# Nanobody variants against a Bacteroidota molybdate transport system regulatory protein

Target, a molybdate transport system regulatory protein from Bacteroidota: MKKSTVKLKSKLWIEINGIKCFGPGPCTLLELIEETGSISQAAKKMNMSYKKAWEIVSRLNDVTGHQFVLSNTGGEHGGGSHISDKAKEMIRNYQHLQERLQGFLEREEGFIDI

Starting nanobody, numbered sequentially like the target: QVQLVESGGGLVQAGDSLRLSCAASGRTSDFPAAGWFRQALGKEREFVAVIFLDDDSTYYTDSVKGRFTISRDNAKNTVYLQMNSLKPEDTAVYYCARFREVAGSGSYIGNWVDYWGQGTQVTVSS

Here is the predicted structure of the unmutated complex.
């Protein structure tokens, strides 16, 4: 006997003062900036233009009043960027909320009986 | 090491056009963005335009939208600023800039500049 598999999906984003500024895309971008040390490399990994990456970070900075990406001060071997403590906090909080939301949706999957 | 040399400044009348050039020497393959800034006498240096070198997309400060165009010639390693419908308030020293990274906007974008040119004077008489 074959039984249908029901999976509930959602989109979660954060609006601050009515402005959509954080969600799966911005979260992944910030994680990749920290991992690679480079906005350029992070954008490439996401198949995203540099301008789009710049817009995402700028919107976060403008809406929140905090700098989410910081320049690495370095000599000839330095350069690049990293994420701020505020950015790390936002990632943790967003991911925590995502986990709780997914858990709720999994508990409710039986509501859709096909 | 990168060196930037602006050219094309001068004295023009209101309503005229002028094209600035910024030739780069040295390795620029790692620079995702290039831009233009200006500084009027007695004022702080302000952002004018940026071009993102992966796809030539652009962004302009509000006061120059529709009048100024940033562009580039990759073969010549040169970035341009075409300035049309010039006004006396456009009078300033114009600086080109290159960024190894850029994540700021508004008054903060200049803090990300890695290399500045020497500047070229543009004077617009009424």
């Amino acid at each position: 006997m074959k039984k249908s598999t029901v999976k509930l999906k959602s989109k979660l984003w954060i609006e601050i003062n009515g402005i959509k500024c954080f969600g799966p895309g911005p979260c992944t971008l910030l994680e990749l900036i920290e991992e690679t040390g480079s906005i350029s490399q992070a954008a490439k990994k996401m198949n995203m233009s540099y301008k789009k990456a710049w817009e995402i970070v700028s919107r976060l900075n403008d809406v929140t009043g905090h700098q989410f990406v910081l320049s690495n001060t370095g000599g000839e071997h330095g350069g690049g960027s990293h994420i701020s403590d505020k950015a790390k906090e936002m990632i943790r909080n967003y991911q925590h909320l995502q986990e709780r939301l997914q858990g709720f949706l999994e508990r409710e999957e039986g509501f859709i009986d096909i | 090491q990168v060196q930037l040399v602006e050219s094309g400044g001068g004295l023009v009348q209101a309503g005229d056009s002028l094209r600035l050039s910024c030739a780069a020497s040295g390795r620029t393959s790692d620079f995702p963005a290039a831009g233009w800034f200006r500084q009027a006498l007695g004022k702080e240096r302000e952002f004018v335009a940026v071009i993102f070198l992966d796809d030539d997309s652009t962004y302009y400060t509000d006061s120059v939208k529709g009048r100024f165009t940033i562009s580039r010639d990759n073969a010549k390693n040169t970035v341009y600023l075409q300035m049309n419908s010039l006004k006396p308030e456009d009078t300033a020293v114009y600086y080109c800039a290159r960024f190894r990274e850029v994540a700021g906007s508004g008054s903060y974008i200049g803090n990300w500049v890695d290399y500045w040119g020497q500047g070229t004077q543009v004077t617009v008489s009424s």

All structures and outcomes here were computed by structure prediction, and none was measured experimentally.

## CDR3 and CDR2 along the target's helical face

The first variant gave the binder asparagine in place of Ser57, proline in place of Val102 and lysine in place of Ala103. Binding was expected to fall sharply relative to the incumbent, the starting design. Ser57 had rested against target Lys51, Ala103 against Val69, and Val102 against Tyr50 and Trp54, with a backbone hydrogen bond to Tyr50. No reliable pose emerged, possibly because proline restricts the backbone and lacks an amide hydrogen.

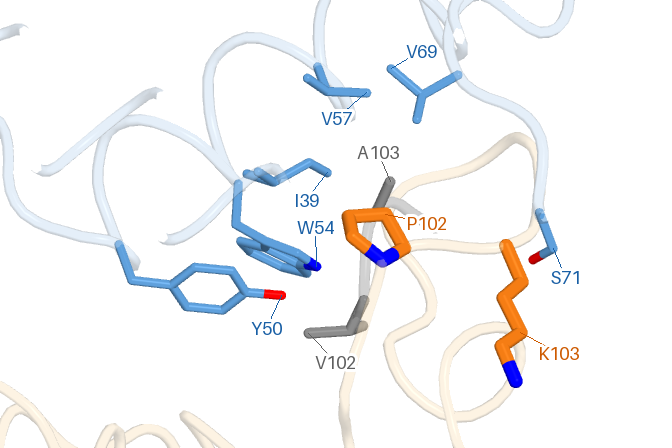
The Pro102 and Lys103 replacements with target Tyr50, Trp54 and Val69, showing old side chains in gray, new ones in orange and target residues in blue. Throughout, dashed lines are the polar contacts of just the one model drawn; only those that persist from model to model count as bonds in the text.

When arginine in place of Ser105, glutamate in place of Tyr108 and arginine in place of Asn111 were introduced, predicted binding improved, and this variant became the incumbent. Ser105 had touched only target Trp54, whereas the longer, positive Arg105 also lay against Ser58 and formed a salt bridge with Asp62. The binder's Gly104 gained a backbone hydrogen bond to target Ser58, while Ala103 loosened from target Val69. Positions 108 and 111 made no lasting contact before or after, so Arg105 was the likeliest contributor, though it was not tested alone.

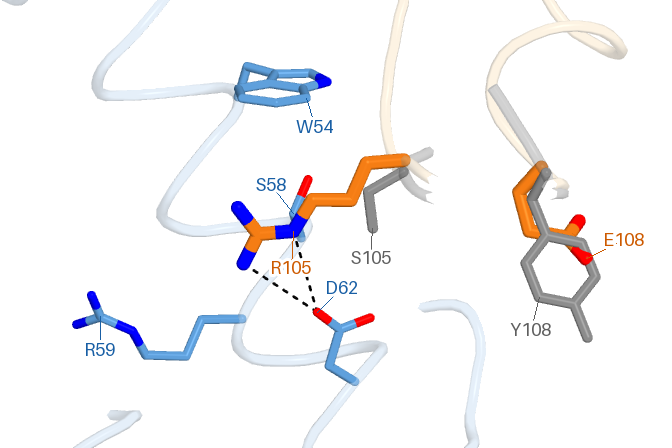
The Arg105 and Glu108 replacements with target Trp54, Ser58 and Asp62.

A variant with tryptophan in place of Thr58, glutamine in place of Gly104 and phenylalanine in place of Arg105 was predicted to bind much less tightly. It could not be placed with confidence. The backbone of binder Thr58 had hydrogen-bonded to target Lys51, and that of Gly104 to Trp54 and Ser58. Added bulk may have hindered these close approaches, and phenylalanine could not sustain the salt bridge.

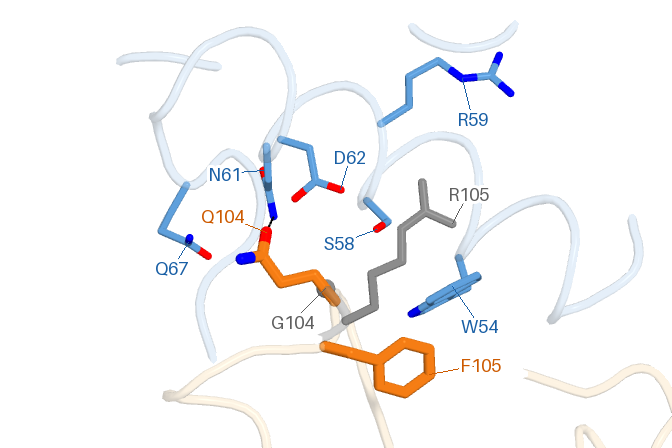
The Gln104 and Phe105 replacements with target Trp54, Ser58 and Asp62.

With arginine in place of Ser57, serine in place of Arg100 and phenylalanine in place of Gly104, binding was expected to decrease steeply. Arg100 had leaned on target Gly78, and Ser57 on Lys51. The pose was uncertain, but a ring at position 104 plausibly crowded the target helix.

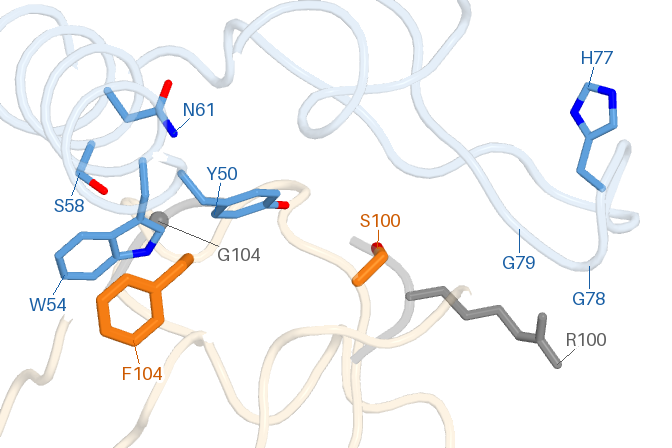
The Phe104 and Ser100 replacements, laid onto the incumbent's pose, with target Trp54, Ser58 and Gly78.

Introducing asparagine in place of Asp54, threonine in place of Arg100 and tyrosine in place of Trp112 brought a large predicted decline, with no dependable pose. Asp54 had hydrogen-bonded to the backbone of target Tyr50, and Trp112 had covered target Val69, Leu70, Ser71 and Ser81. A neutral amide and a smaller ring may have served these sites less well.

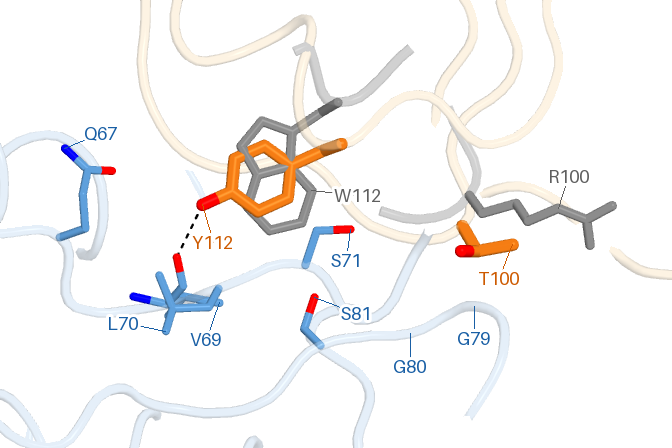
The Tyr112 and Thr100 replacements with target Val69, Leu70, Ser71 and Ser81.

## Contacts around target Tyr50 and Trp54

The variant carrying glutamate in place of Pro32, threonine in place of Ser57 and valine in place of Arg100 was modelled as a far weaker binder. In CDR1, Glu32 kept proline's contact with target Tyr50 and added a hydrogen bond to Ser40, whose backbone also bonded to binder Glu101. However, Thr57 only grazed target Lys51, and Val100 lost the contact with Gly78. The new polar contacts evidently did not compensate for these losses or, perhaps, for the loss of proline's rigidity.

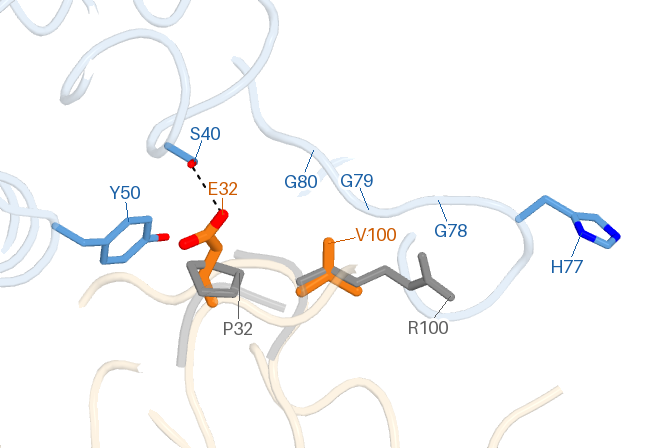
The Glu32 and Val100 replacements with target Ser40, Tyr50 and Gly78.

Once glutamate in place of Gly104 and threonine in place of Arg105 were included, expected binding dropped markedly. Both residues still met target Trp54, but position 104 lost its backbone bond to Ser58, and the short, neutral Thr105 reached neither Ser58 nor Asp62. This suggested that contact further along the helix mattered.

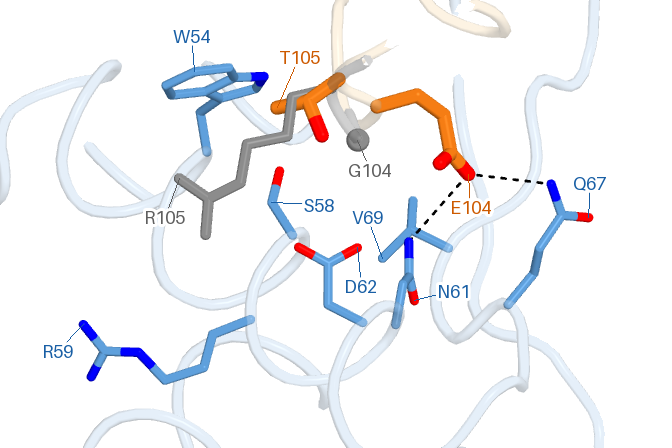
The Glu104 and Thr105 replacements with target Trp54, Ser58 and Asp62.

When methionine in place of Phe52, glycine in place of Asp54 and glycine in place of Ala103 were introduced, predicted binding declined greatly. Phe52 had spanned target Tyr50, Lys51 and Trp54, whereas the flexible methionine held only Tyr50. Gly54 lost the hydrogen bond to Tyr50, and position 103 remained marginal. Binder Pro32 and Thr58 also lost their contacts, and new ones elsewhere, including binder Val50 against target Trp54, apparently did not make up the difference.

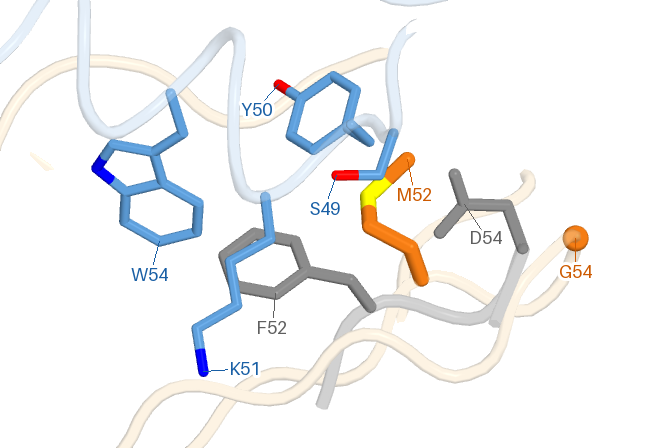
The Met52 and Gly54 replacements with target Tyr50, Lys51 and Trp54.

A variant with glutamate in place of Asp54, lysine in place of Ser57 and phenylalanine in place of Tyr59 was predicted to bind about as well as the incumbent, which was retained. Glu54 preserved the bond to the target Tyr50 backbone, Lys57 still lay against target Lys51, and Phe59 against Trp54. A carboxylate and an aromatic ring thus seemed sufficient at positions 54 and 59. Added contacts from binder Ala103 to target Val69 and from Glu108 to target Asn61 brought no clear gain.

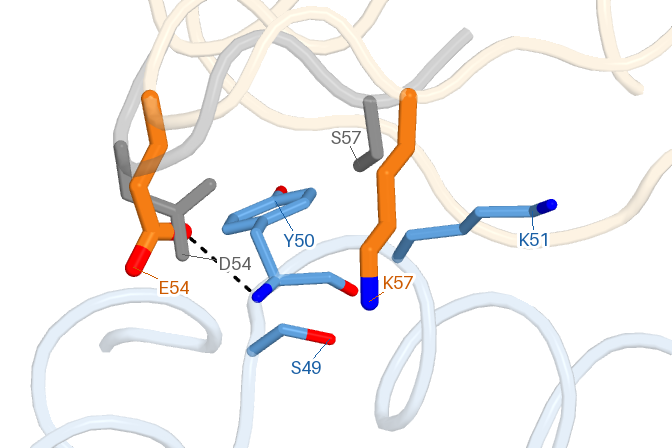
The Glu54 and Lys57 replacements with target Ser49, Tyr50 and Lys51.

With serine in place of Glu101, tryptophan in place of Val102 and threonine in place of Arg105, binding was expected to decrease substantially, and no trustworthy pose was found. Glu101 had hydrogen-bonded to target Ser38, Ser81 and the Ile39 backbone. Serine was probably too short to bridge them, and the variant also gave up the arginine that paired with target Asp62.

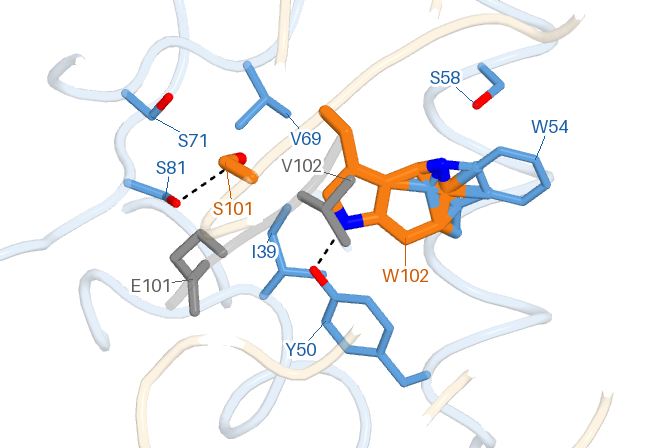
The Ser101 and Trp102 replacements with target Ile39, Tyr50, Trp54 and Ser81.

## The CDR3 flanks and the CDR2 edge

When methionine in place of Ile109 and leucine in place of Gly110 were introduced, modelled binding improved, and both were carried into a new incumbent. Neither original residue had held the target. Met109 only brushed target Trp54, Leu110 made no persistent contact, and binder Glu108 now sat near the like-charged target Asp62. The contacts did not explain the gain, although leucine might have stiffened the loop.

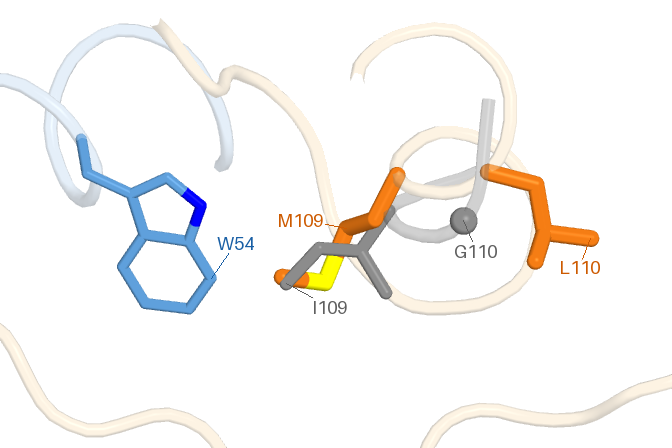
The Met109 and Leu110 replacements with target Trp54.

The variant with phenylalanine in place of Asp54 and threonine in place of Arg105 was predicted to bind far less tightly than this incumbent. Phe54 could not hydrogen-bond to the target Tyr50 backbone and merely skimmed Ser40 and Tyr50. Thr105 again retained only target Trp54. Polar anchors were thus lost from both CDR2 and CDR3, and their effects could not be separated.

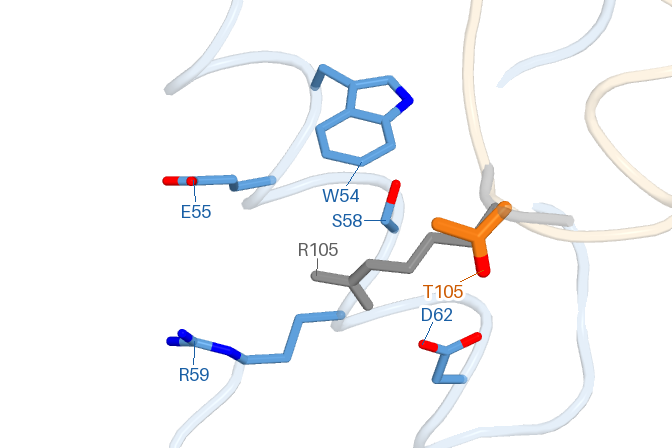
The Thr105 replacement with target Trp54, Ser58 and Asp62.

Given asparagine in place of Asp55, serine in place of Tyr59 and leucine in place of Gly104, binding was expected to fall heavily, and the pose became uncertain. Asp55 had scarcely reached target Ser49, so the likelier causes were removal of the ring against target Trp54 and added bulk at position 104.

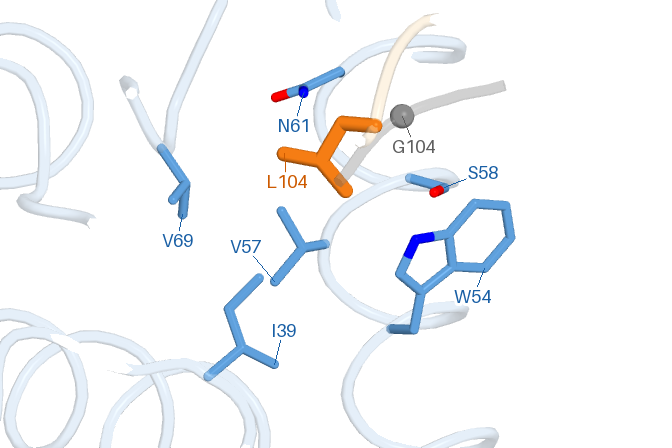
The Leu104 replacement with target Trp54, Val57 and Ser58.

Introducing aspartate in place of Phe52 and serine in place of Glu101 sharply reduced predicted binding and left no credible pose. Aspartate put a small charged group where a ring had met target Tyr50, Lys51 and Trp54. Serine presumably disrupted the Glu101 network, which by now included the backbone of target Ser40.

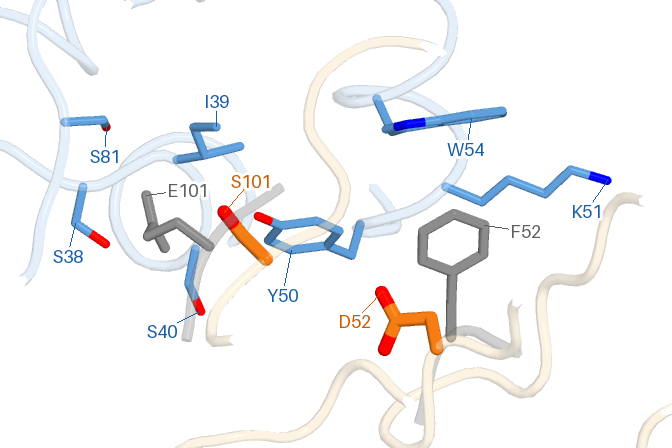
The Ser101 and Asp52 replacements, laid onto the incumbent's pose, with target Ser38, Tyr50, Trp54 and Ser81.

A variant with aspartate in place of Ser29 and lysine in place of Arg100 was expected to bind on a par with the incumbent and was not adopted. Position 29 stayed clear of the target. Arg100 had no stable contact in this incumbent, and the similarly long, positive lysine touched target Gly79 without evident benefit.

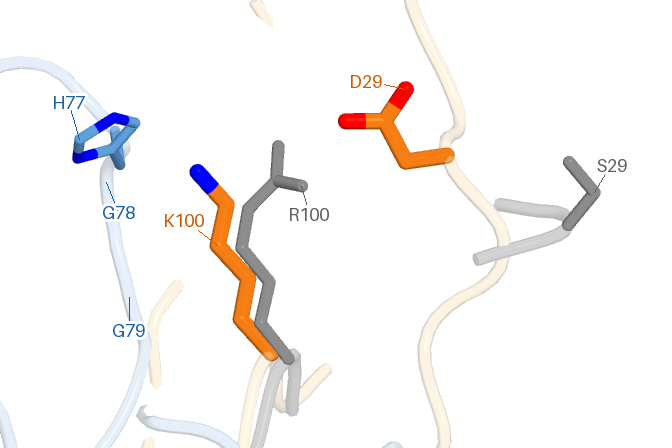
The Lys100 and Asp29 replacements with target His77, Gly78 and Gly79.

## The target's helix and adjoining strands

With tryptophan in place of Asp55, arginine in place of Tyr59 and aspartate in place of Arg105, expected binding decreased greatly, and the complex could not be modelled reliably. Asp105 would have faced target Asp62 with a like charge instead of a salt bridge. The aromatic contact from position 59 to target Trp54 was also removed.

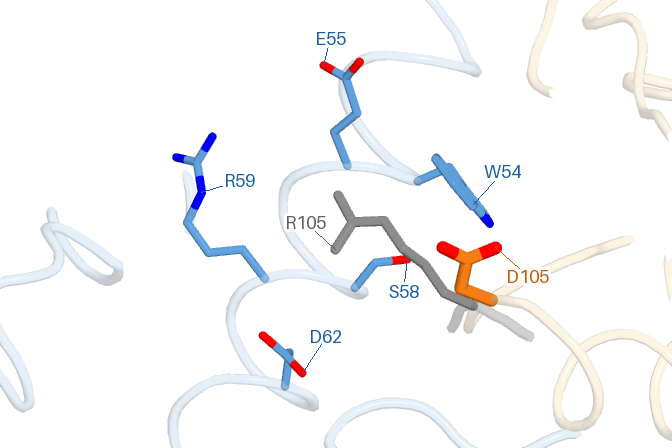
The Asp105 replacement with target Trp54, Ser58 and Asp62.

When serine in place of Asp54, aspartate in place of Glu108 and aspartate in place of Trp112 were introduced, predicted binding declined steeply. Asp108 no longer approached target Asp62, but Ser54 lost the bond to target Tyr50, and Asp112 traded broad packing on the strands for a hydrogen bond to target Ser71. Binder Thr58 and Gly104 lost their bonds to target Lys51 and Ser58, respectively. Reduced charge repulsion and new contacts from binder Arg100 and Ala103 seemed insufficient to offset this.

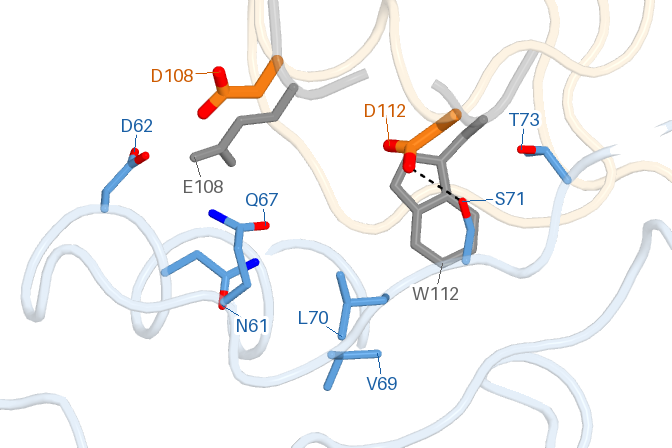
The Asp112 and Asp108 replacements with target Asp62, Val69, Leu70 and Ser71.

The variant with tryptophan in place of both Glu101 and Val102 was predicted to bind much more weakly, and its placement was unresolved. The carboxylate that had bonded to target Ser38, Ser81 and the nearby backbone was gone, and the large rings probably fitted poorly where valine had nestled against target Tyr50.

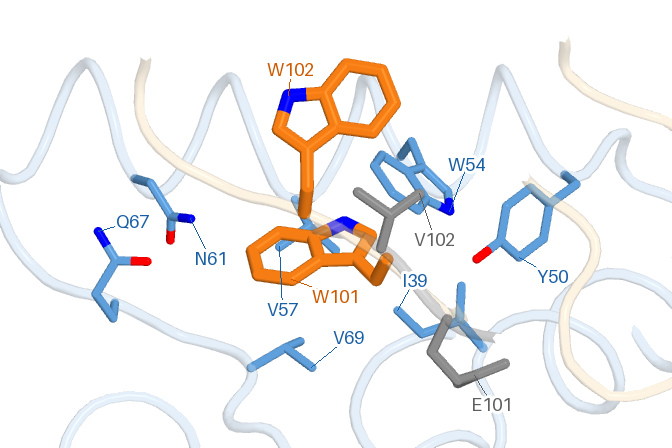
The Trp101 and Trp102 replacements with target Ile39, Tyr50 and Trp54.

With methionine in place of Phe52, alanine in place of Ser57 and alanine in place of Gly104, binding was expected to drop considerably. No convincing pose was obtained. Even a methyl group may have disturbed the backbone bonds from position 104 to target Trp54 and Ser58, but the simultaneous loss of the Phe52 ring could equally have been responsible.

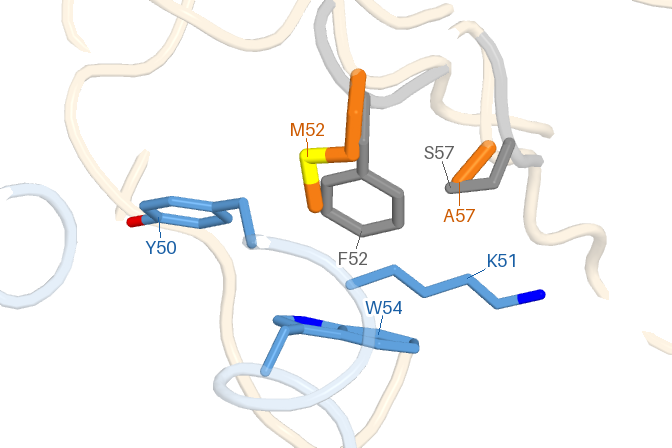
The Met52 and Ala57 replacements, laid onto the incumbent's pose, with target Tyr50, Lys51 and Trp54.

## The assembled interface

The best design overall carried Arg105, Glu108, Met109, Leu110 and Arg111. Its interface was modelled with confidence, and it was predicted to bind far better than the starting nanobody.

Final sequence: QVQLVESGGGLVQAGDSLRLSCAASGRTSDFPAAGWFRQALGKEREFVAVIFLDDDSTYYTDSVKGRFTISRDNAKNTVYLQMNSLKPEDTAVYYCARFREVAGRGSEMLRWVDYWGQGTQVTVSS

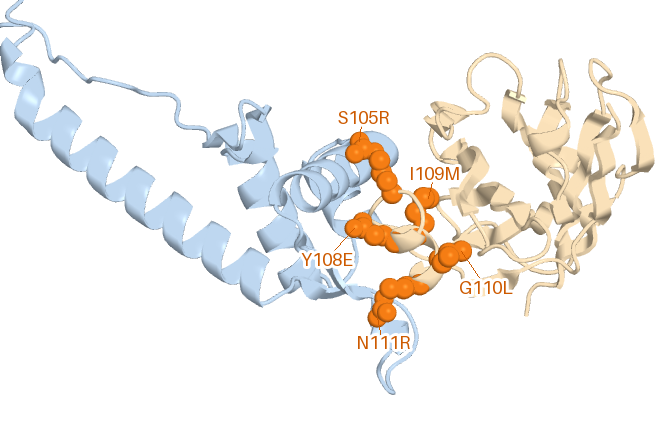
The whole final complex, with the target in pale blue, the binder in pale orange and side chains that differ from the start as orange spheres.

Because replacements always came in groups, preferences at single positions remained inferences. Around target Tyr50, Lys51 and Trp54, the predictions favored aromatic rings at binder positions 52 and 59, compact Pro32 and Val102, and aspartate or glutamate at 54 to bond with the target backbone. In CDR3, they favored Glu101 for the polar site formed by target Ser38, Ile39, Ser40 and Ser81, Gly104 for close backbone approach to the helix, Arg105 to reach target Asp62, and Trp112 to cover the strands. Met109 and Leu110 were favored as a pair despite little direct contact.

The predictions disfavored variants that added a side chain at 104, put bulk at 101 or 102, shortened Glu101, removed the charge at 54 or 105, or gave up the rings at 52, 59 or 112. For this target, they favored preserving aromatic packing and well-placed charges over exchanging them for scattered new contacts.